Tuning a minibinder against a DUF1090 protein

The target is a DUF1090 domain-containing protein from Jeongeupia sp. HS-3.

Target sequence: MKSRVALMSLSGFLIVGMANAAGEVCTAKISDIENQIRQAREQHNDNRVQGLETALQQTRANCSEAGEQAKLEQRRADANAEVAEAQRDVSKAQRTLDQAKSEGRSAKKIADRQQKLDKAQRKLSERKAELKALGSM

Starting binder: SAKREQLVEAFLARFEIDLRIEYRRLRERARANGDDSSFNADTYRRLFRFLARISARQLRRALEALD

Backbone model:
């Protein structure tokens, strides 16, 4: 009778073990903000103290392991989106260069388009390196 | 204004914390894997640049919403 309900509840309890790990991250964030408040008060920086107290209140109210994991996943998604945008920029710069060549534009025009392509390729390389810096899952 | 200044300070505090948390996570992962390619000075600099760019975008949107 209660075993059907208990199975759903036990599945929830297994997930609770993961919530214990979340407490360590959130505790570290709260401690760091509290340290920054002490330093800002010693420096008499009232605007920074008020900003830090807002951050502390929001962290105490909203920090959770699931939320922190979602932030990490969102950062990786954002980095992937920036790589995709940089890839599109390279493709556009390549088309513009190819078009200038096929139209017989001046050597100066072609060189300008080549420089834009080179810059887009460097940006793409940097966005890929930033994605890699966030680590693989 | 005081509201804008408080908003900026809150974002700076969150950015600094996020950077420390991510740096620690990457260092711990590199130690566990024994893989130097996942952690070095360039890795930190690129993490900083990415997080700073995201934080600046978010701050700009938040400031625009005040008005």
């Amino acid at each position: 009778m209660k075993s059907r309900v208990a199975l759903m509840s036990l599945s929830g309890f297994l997930i609770v073990g993961m919530a214990n790990a979340a407490g360590e991250v959130c505790t570290a964030k709260i401690s760091d903000i509290e340290n920054q408040i002490r330093q800002a008060r010693e420096q008499h920086n009232d605007n920074r103290v008020q900003g830090l107290e807002t951050a502390l209140q929001q962290t105490r109210a909203n920090c959770s392991e699931a939320g922190e994991q979602a932030k990490l996943e969102q950062r990786r998604a954002d980095a992937n989106a920036e790589v995709a945008e940089a890839q599109r920029d390279v493709s556009k710069a390549q088309r513009t260069l190819d078009q200038a060549k096929s139209e017989g534009r001046s050597a100066k025009k072609i060189a300008d388009r080549q420089q834009k392509l080179d810059k887009a390729q460097r940006k793409l390389s940097e966005r890929k390196a930033e994605l890699k810096a966030l680590g693989s899952m | 204004s005081a509201k804008r200044e408080q908003l900026v300070e809150a974002f700076l505090a969150r950015f600094e914390i996020d950077l420390r948390i991510e740096y620690r996570r990457l260092r711990e992962r590199a130690r566990a894997n024994g893989d130097d390619s996942s952690f070095n000075a360039d890795t930190y600099r690129r993490l900083f640049r990415f997080l700073a760019r995201i934080s600046a975008r978010q701050l700009r949107r938040a400031l625009e919403a005040l008005d």

All structures and changes in binding described here come from computation, not measurement.

Problem: What does R20K/R57N, one replacement in each binder helix, do to the starting sequence?

Solution: It is predicted to impair binding severely. Binder Lys20 keeps the salt bridge that arginine makes with target Asp32, but neutral Asn57 loses the one to target Glu82. That lost charge pair may matter, though lysine's smaller charged group could share the blame.

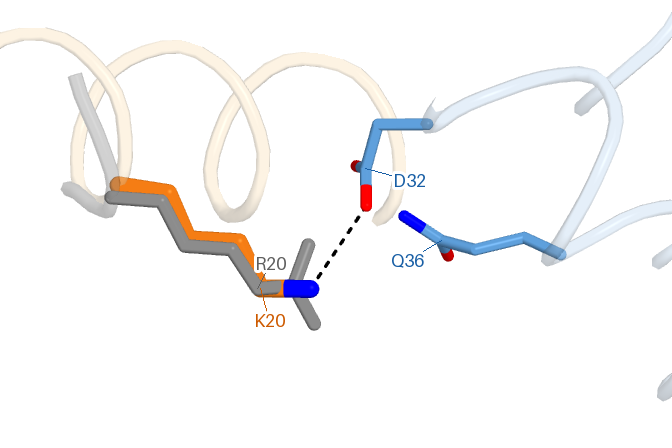
R20K near target Asp32 and Gln36, with the old side chain gray, the new one orange and target residues blue. Each close-up shows one of several predicted models, with close polar atoms joined by dashes; the text counts only contacts that most of the models share.

Problem: How does E5N/E16K/E22Q/L26K, all in the first helix, compare with the starting sequence?

Solution: It is inferior by the score, and the binder sits differently. Binder positions 5, 16 and 22 give up a hydrogen bond to target Asn47 and salt bridges to Arg48 and Arg75, respectively. Lys16 rests against target Glu130 instead, and Lys26 finds no lasting partner. Reversing the charge that faces Arg48 plausibly encourages the shift.

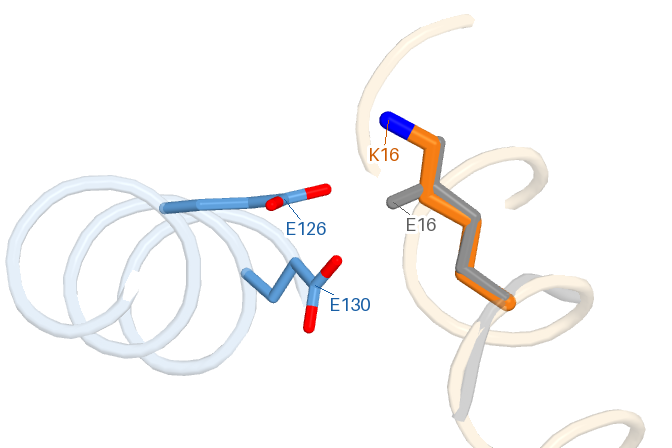
E16K near target Glu126 and Glu130, with the old binder overlaid on the new pose.

Problem: What happens with E5Q/E22A in the first helix?

Solution: This pair is predicted to be helpful and becomes the parent sequence, the basis for further replacements. Binder Gln5 preserves the hydrogen bond to target Asn47. Ala22 trades the salt bridge with target Arg75 for packing against Met137, while binder Arg25, Leu26 and Arg29 settle against target Ser136 or Met137. A snugger fit at the target's chain end may outweigh the lost charge pairing, which includes binder Arg46 with target Glu126.

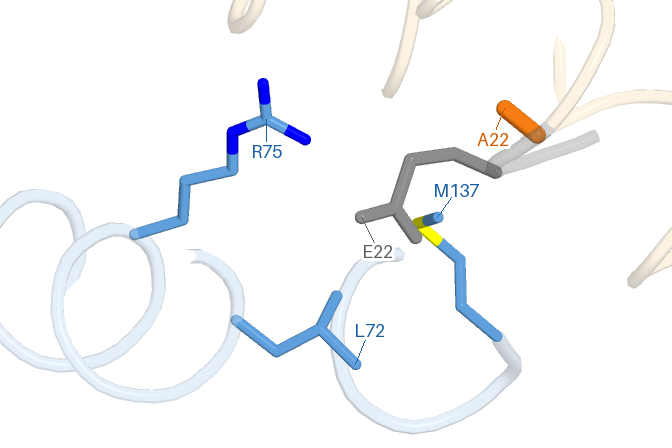
E22A beside target Leu72, Arg75 and Met137.

Problem: How does the new parent sequence respond to R20K/R25P in the first helix?

Solution: The pair is expected to hurt badly. Binder Lys20 still pairs with target Asp32 but no longer packs against it, and Pro25 loses arginine's contact with target Met137. Proline tends to disrupt helices, making it a natural suspect, yet R20K has now appeared in both variants with large losses.

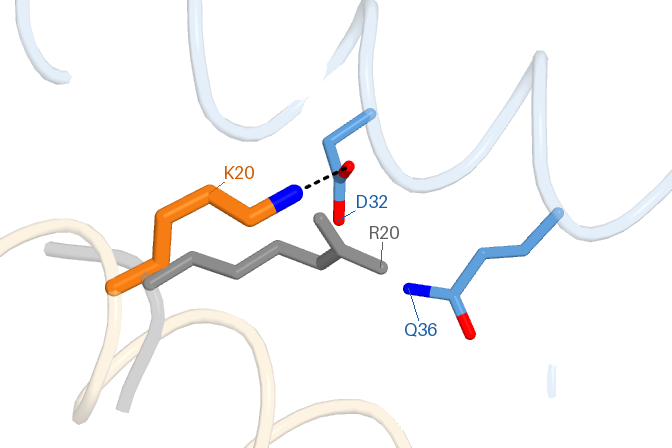
R20K beside target Asp32 and Gln36.

Problem: What follows from Q6L/E16Q/R20S/F50N, spanning both helices?

Solution: The variant is far inferior by the score, with no reliable placement on the target. It removes the binder side chains that hydrogen-bond to target Gln50 and pair with Arg48 and Asp32. It also removes the Phe50 ring, which lies against target Arg75, Asp78, Ala79, Glu130 and Leu134. Small, polar asparagine probably cannot fill that space.

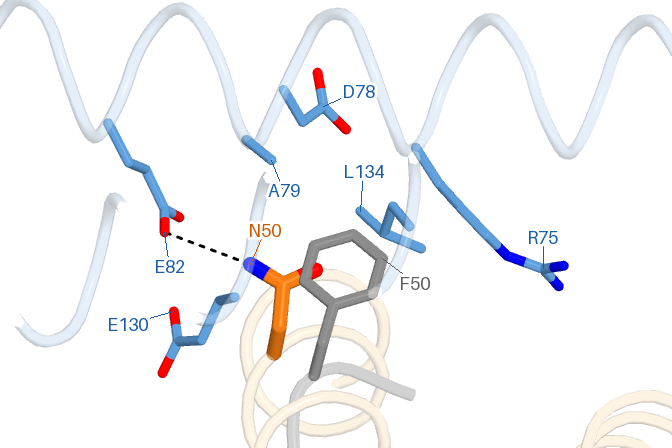
F50N among target Arg75, Ala79, Glu130 and Leu134.

Problem: What is the effect of Q5H/R29Y/R46F/R53N, also spread over both helices?

Solution: Predicted binding suffers greatly, and the binder's position becomes uncertain. In the parent sequence, Gln5 meets target Asn47, Arg29 hydrogen-bonds to the backbone of Ser136 and Met137, Arg46 lies on Ala129 and Glu130, and Arg53 pairs with Glu82 and Glu130. Stripping positive charge from opposite these glutamates is one likely cost.

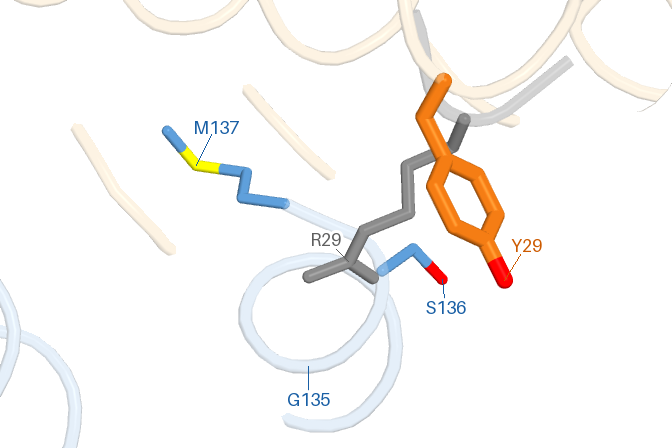
R29Y near target Gly135, Ser136 and Met137, with the variant overlaid on the earlier pose.

Problem: Does E9S/A10S, at neighboring first-helix positions, make a difference?

Solution: It is predicted to be harmless but brings no gain, so the parent sequence stays. Binder Glu9 packs against target Asn47 and Arg48, and Ala10 against Gly51; the serines only graze Asn47 and Gly51. These contacts appear to contribute little.

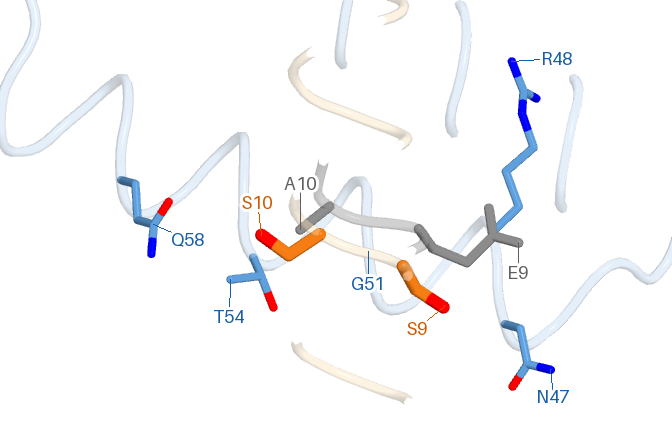
E9S/A10S facing target Asn47, Arg48 and Gly51.

Problem: How does E16G/A22R/L47F/R49V fare across the two helices?

Solution: It is predicted to be very harmful, leaving no trustworthy pose. Binder Glu16 and Arg49 can no longer form their salt bridges to target Arg48 and Glu126. Larger side chains replace Ala22 and Leu47, which both touch target Met137. Crowding, lost charges and glycine's flexibility could all contribute.

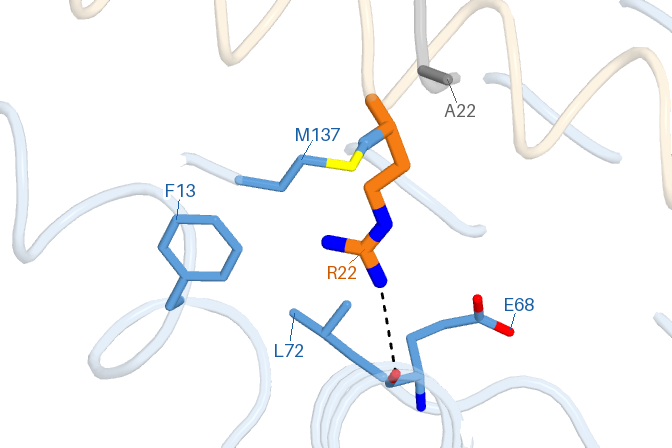
A22R near target Glu68, Leu72 and Met137.

Problem: What comes of A10M/R46A, which lengthens a first-helix side chain and shortens a second-helix one?

Solution: The variant is predicted to improve binding and takes over as the parent sequence. Binder Met10 reaches beyond target Gly51 to Thr54 and Ala55, small residues that leave room for it. Ala46 retains the packing on target Ala129 and Glu130, and nearby binder Arg49 gains a salt bridge to Glu130. Either replacement could account for the gain.

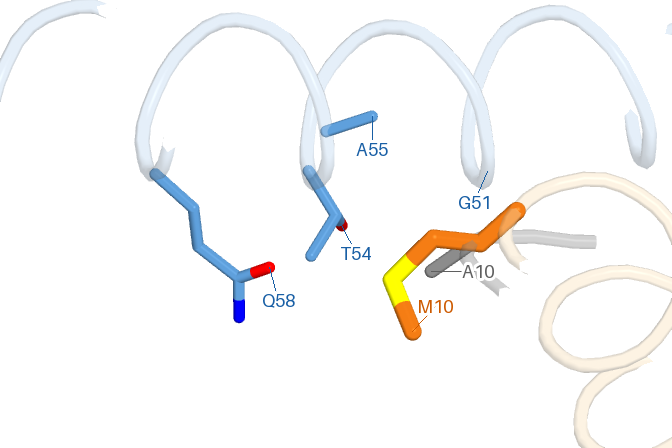
A10M against target Gly51, Thr54 and Ala55.

Problem: What does R25E/R53S, removing an arginine from each helix, do?

Solution: It is expected to hurt greatly, and no dependable pose emerges. Binder Arg25 ordinarily packs on target Met137, while Arg53 bridges Glu82 and Glu130. Serine has neither the reach nor the charge for that role, although the reversal at 25 may also be costly.

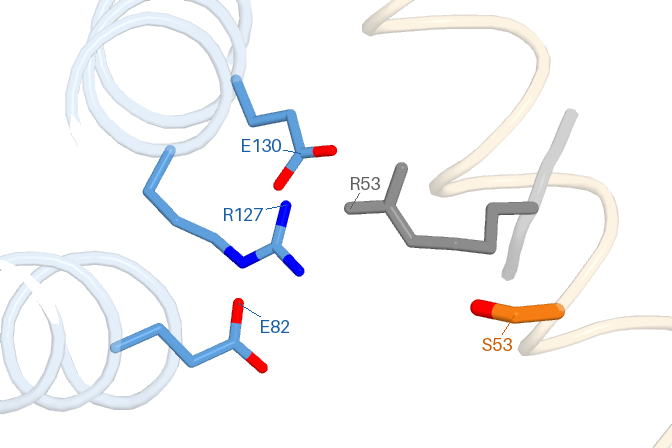
R53S near target Glu82, Arg127 and Glu130.

Problem: How does I17S/I21Q/T43A/F50I, touching both helices, compare?

Solution: The score places it far below the parent sequence, without a credible docking position. Binder Ile17 and Ile21 normally cover target Lys29, with Ile17 also on Ile33, and Thr43 touches Ala133. Isoleucine at 50 is hydrophobic but lacks the broad ring that spans target Arg75 to Leu134. Lost packing is a reasonable explanation, though its source is unresolved.

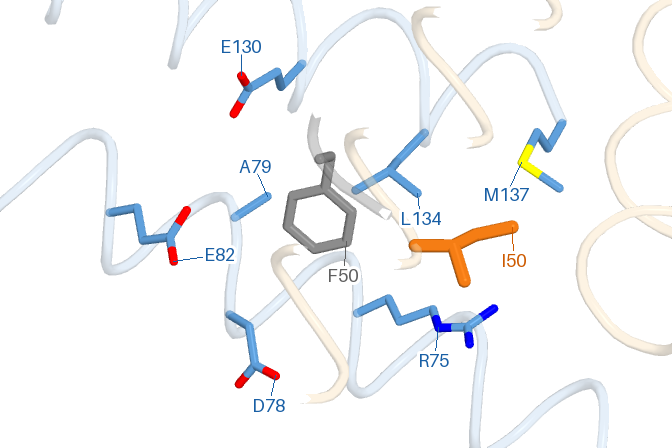
F50I near target Arg75, Ala79, Glu130 and Leu134, superimposed on the earlier pose.

Problem: What about A2E/T43S, at the binder's tip and in its second helix?

Solution: Predicted binding is essentially unchanged, and the pair is set aside. Binder position 2 only brushes target Asn47 with either side chain. Ser43, lacking threonine's methyl group, loosens its contact with target Ala133, apparently at little cost.

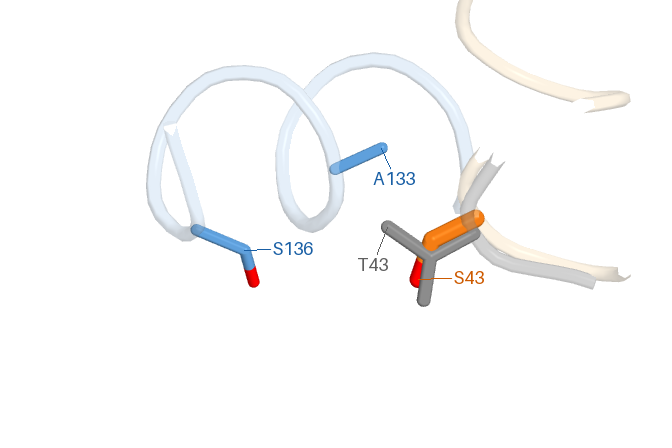
T43S beside target Ala133 and Ser136.

Problem: What results from E9D/A46L/R49Y/R53L, mostly in the second helix?

Solution: It is predicted to impair binding sharply, and the pose is unresolved. Asp9 shortens the binder side chain paired with target Arg48, and Leu46 adds bulk at Ala129 and Glu130. Tyr49 and Leu53 cannot replace the arginines' salt bridges to target Glu130 and Glu82. This acidic patch probably prefers positive partners to hydrophobic ones.

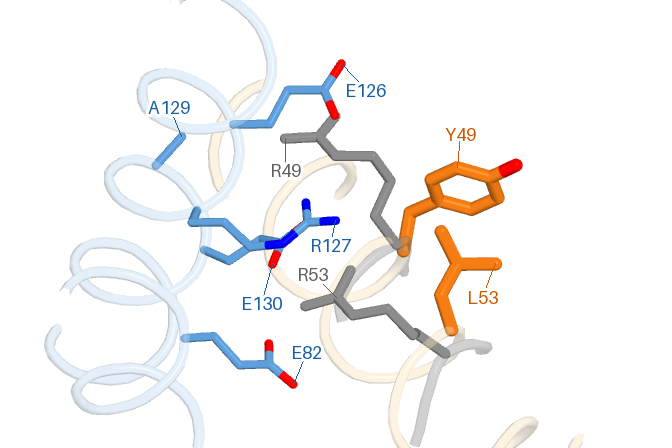
R53L/R49Y near target Glu82, Glu126 and Glu130, superimposed on the earlier pose.

Problem: How does A2E/R14H, in the first helix, perform?

Solution: It is about level by the score and is not adopted. Binder His14 maintains arginine's hydrogen bond to target Gln58 and adds packing on Ala55, while binder Leu51 slips off target Arg75. Glu2 remains peripheral.

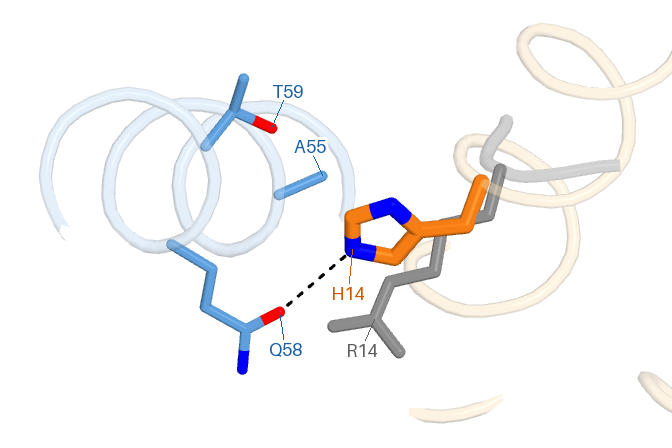
R14H beside target Ala55, Gln58 and Thr59.

Problem: What does M10E/L26I change along the first helix?

Solution: The pair is predicted to be neutral, leaving the parent sequence in place. Binder Glu10 still lies on target Gly51 and Thr54 but misses Ala55. Ile26 extends leucine's contact with target Ser136 to Met137, which binder Leu47 releases. Position 10 seems not to require a hydrophobic residue, unless Ile26 compensates.

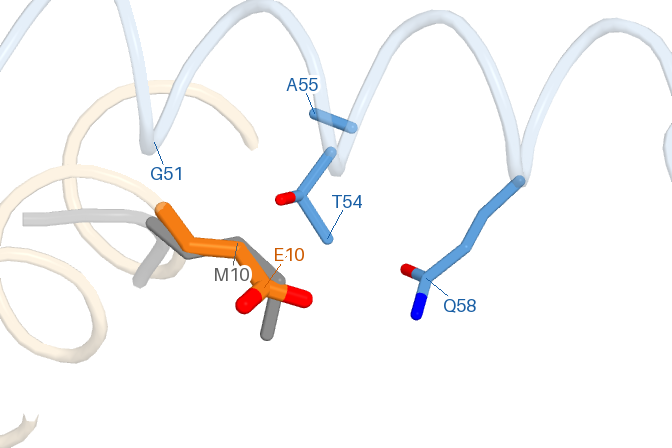
M10E facing target Gly51, Thr54 and Ala55.

Problem: What if R14H comes with a second-helix replacement, as R14H/A41E?

Solution: This is expected neither to help nor to hurt, and is not kept. Binder His14 again meets target Ala55 and Gln58. Position 41 has no persistent target contact as alanine or glutamate, which may explain its tolerance.

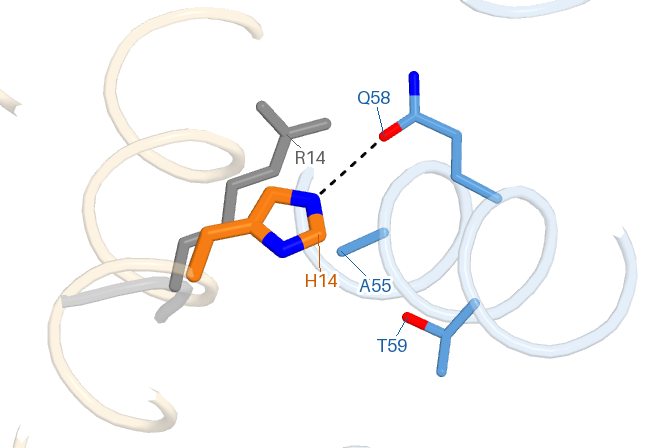
R14H near target Ala55 and Gln58.

Problem: How does R29A/L47W, shrinking a first-helix residue and enlarging a second-helix one, turn out?

Solution: It is predicted to be strongly harmful. Binder Ala29 loses arginine's hydrogen bonds to the backbone of target Gly135 and Ser136. Trp47 keeps leucine's packing on target Ala133, Leu134 and Met137 and adds a backbone hydrogen bond to Ala133, but binder Ala22 parts from Met137. The missing arginine or the bulky ring may unsettle this end.

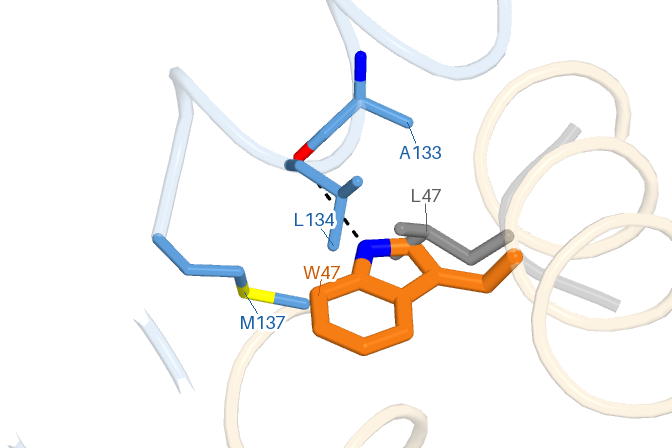
L47W against target Ala133, Leu134 and Met137.

Problem: What does A2E/R14H/I17S/I54Q do across both helices?

Solution: The variant is superior by the score and becomes the parent sequence. Binder Gln54 packs on and hydrogen-bonds to target Arg75, whereas isoleucine merely skims Glu82. Ser17 gives up packing on target Lys29 and Ile33, and neighboring binder Asp18 gains a salt bridge to Lys29. Glu2 and His14 behave as before. Since A2E/R14H alone is neutral, the gain probably involves Ser17, Gln54 or both, whose polarity suits these charged surroundings.

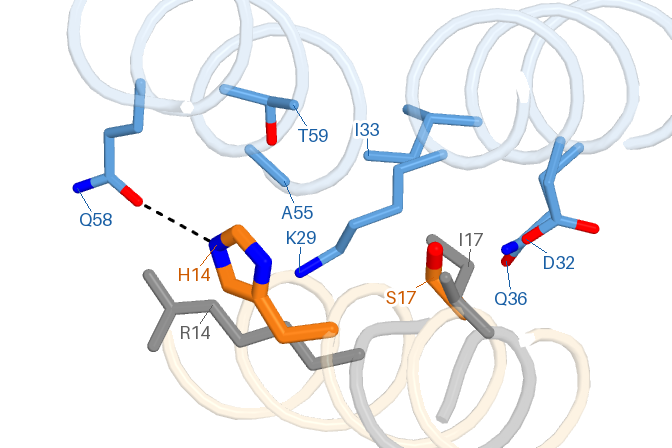
I17S/R14H near target Lys29, Asp32, Ile33, Ala55 and Gln58.

Problem: What happens with I21R/L51K, adding a positive charge to each helix?

Solution: Predicted binding falls steeply, with no convincing pose. Binder Ile21 normally packs on target Val25 and Lys29, and Leu51 on Arg75. Both replacements put positive charge beside positive charge, so repulsion and lost hydrophobic packing are likely causes.

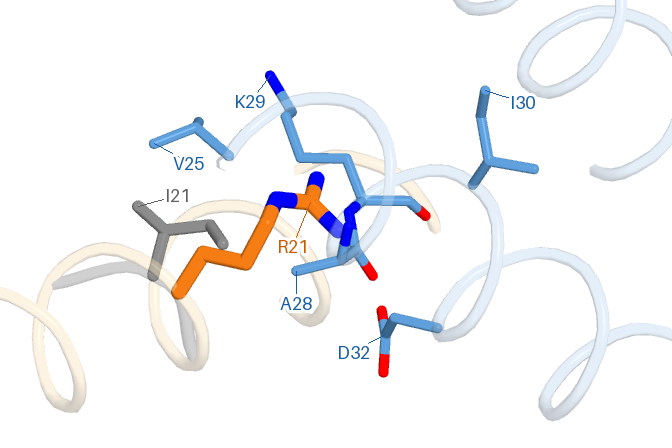
I21R near target Val25, Ala28 and Lys29, superimposed on the earlier pose.

The best design carries A2E/E5Q/A10M/R14H/I17S/E22A/R46A/I54Q. It is far superior to the start by the score, and its interface is modelled with confidence.

Final binder: SEKRQQLVEMFLAHFESDLRIAYRRLRERARANGDDSSFNADTYRALFRFLARQSARQLRRALEALD

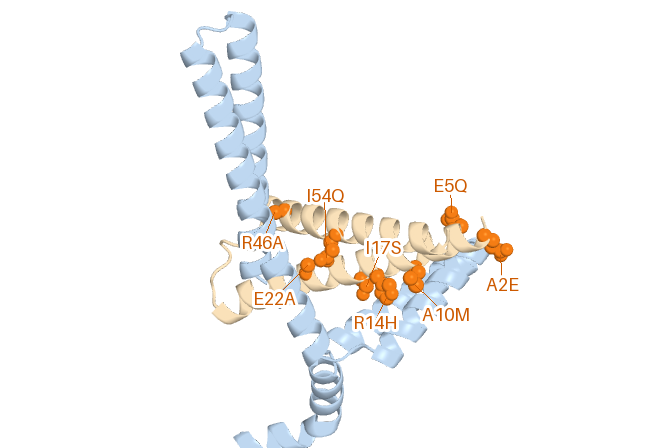
The final complex, with the target pale blue, the binder pale orange and side chains differing from the start as orange spheres.

The predictions favor a binder that complements the target's charges. Acidic binder residues at 16 and 18 face target Arg48 and the Lys29, Lys71 and Arg75 group. Binder arginines at 20, 53 and 57 meet target Asp32, Glu82 and Glu130, and Arg29 holds the backbone near the target's end.

For packing, they favor binder Phe50 between target Arg75 and Leu134, Ile21 on Val25 and Lys29, and Leu51 on Arg75, with Ala22, Arg25 and Leu47 around Met137. The improved variants also feature a long side chain at binder position 10, alanine at 46, serine at 17 and a hydrogen-bonding glutamine at 54. Binder positions 2, 9, 14, 41 and 43 tolerate some change.

The predictions disfavor replacing Phe50 or Arg53, exchanging Arg20 even for lysine, putting proline or glycine in the first helix, enlarging Leu47, and placing positive charge opposite the target's basic residues. Each warning rests on combined replacements, so individual contributions remain uncertain.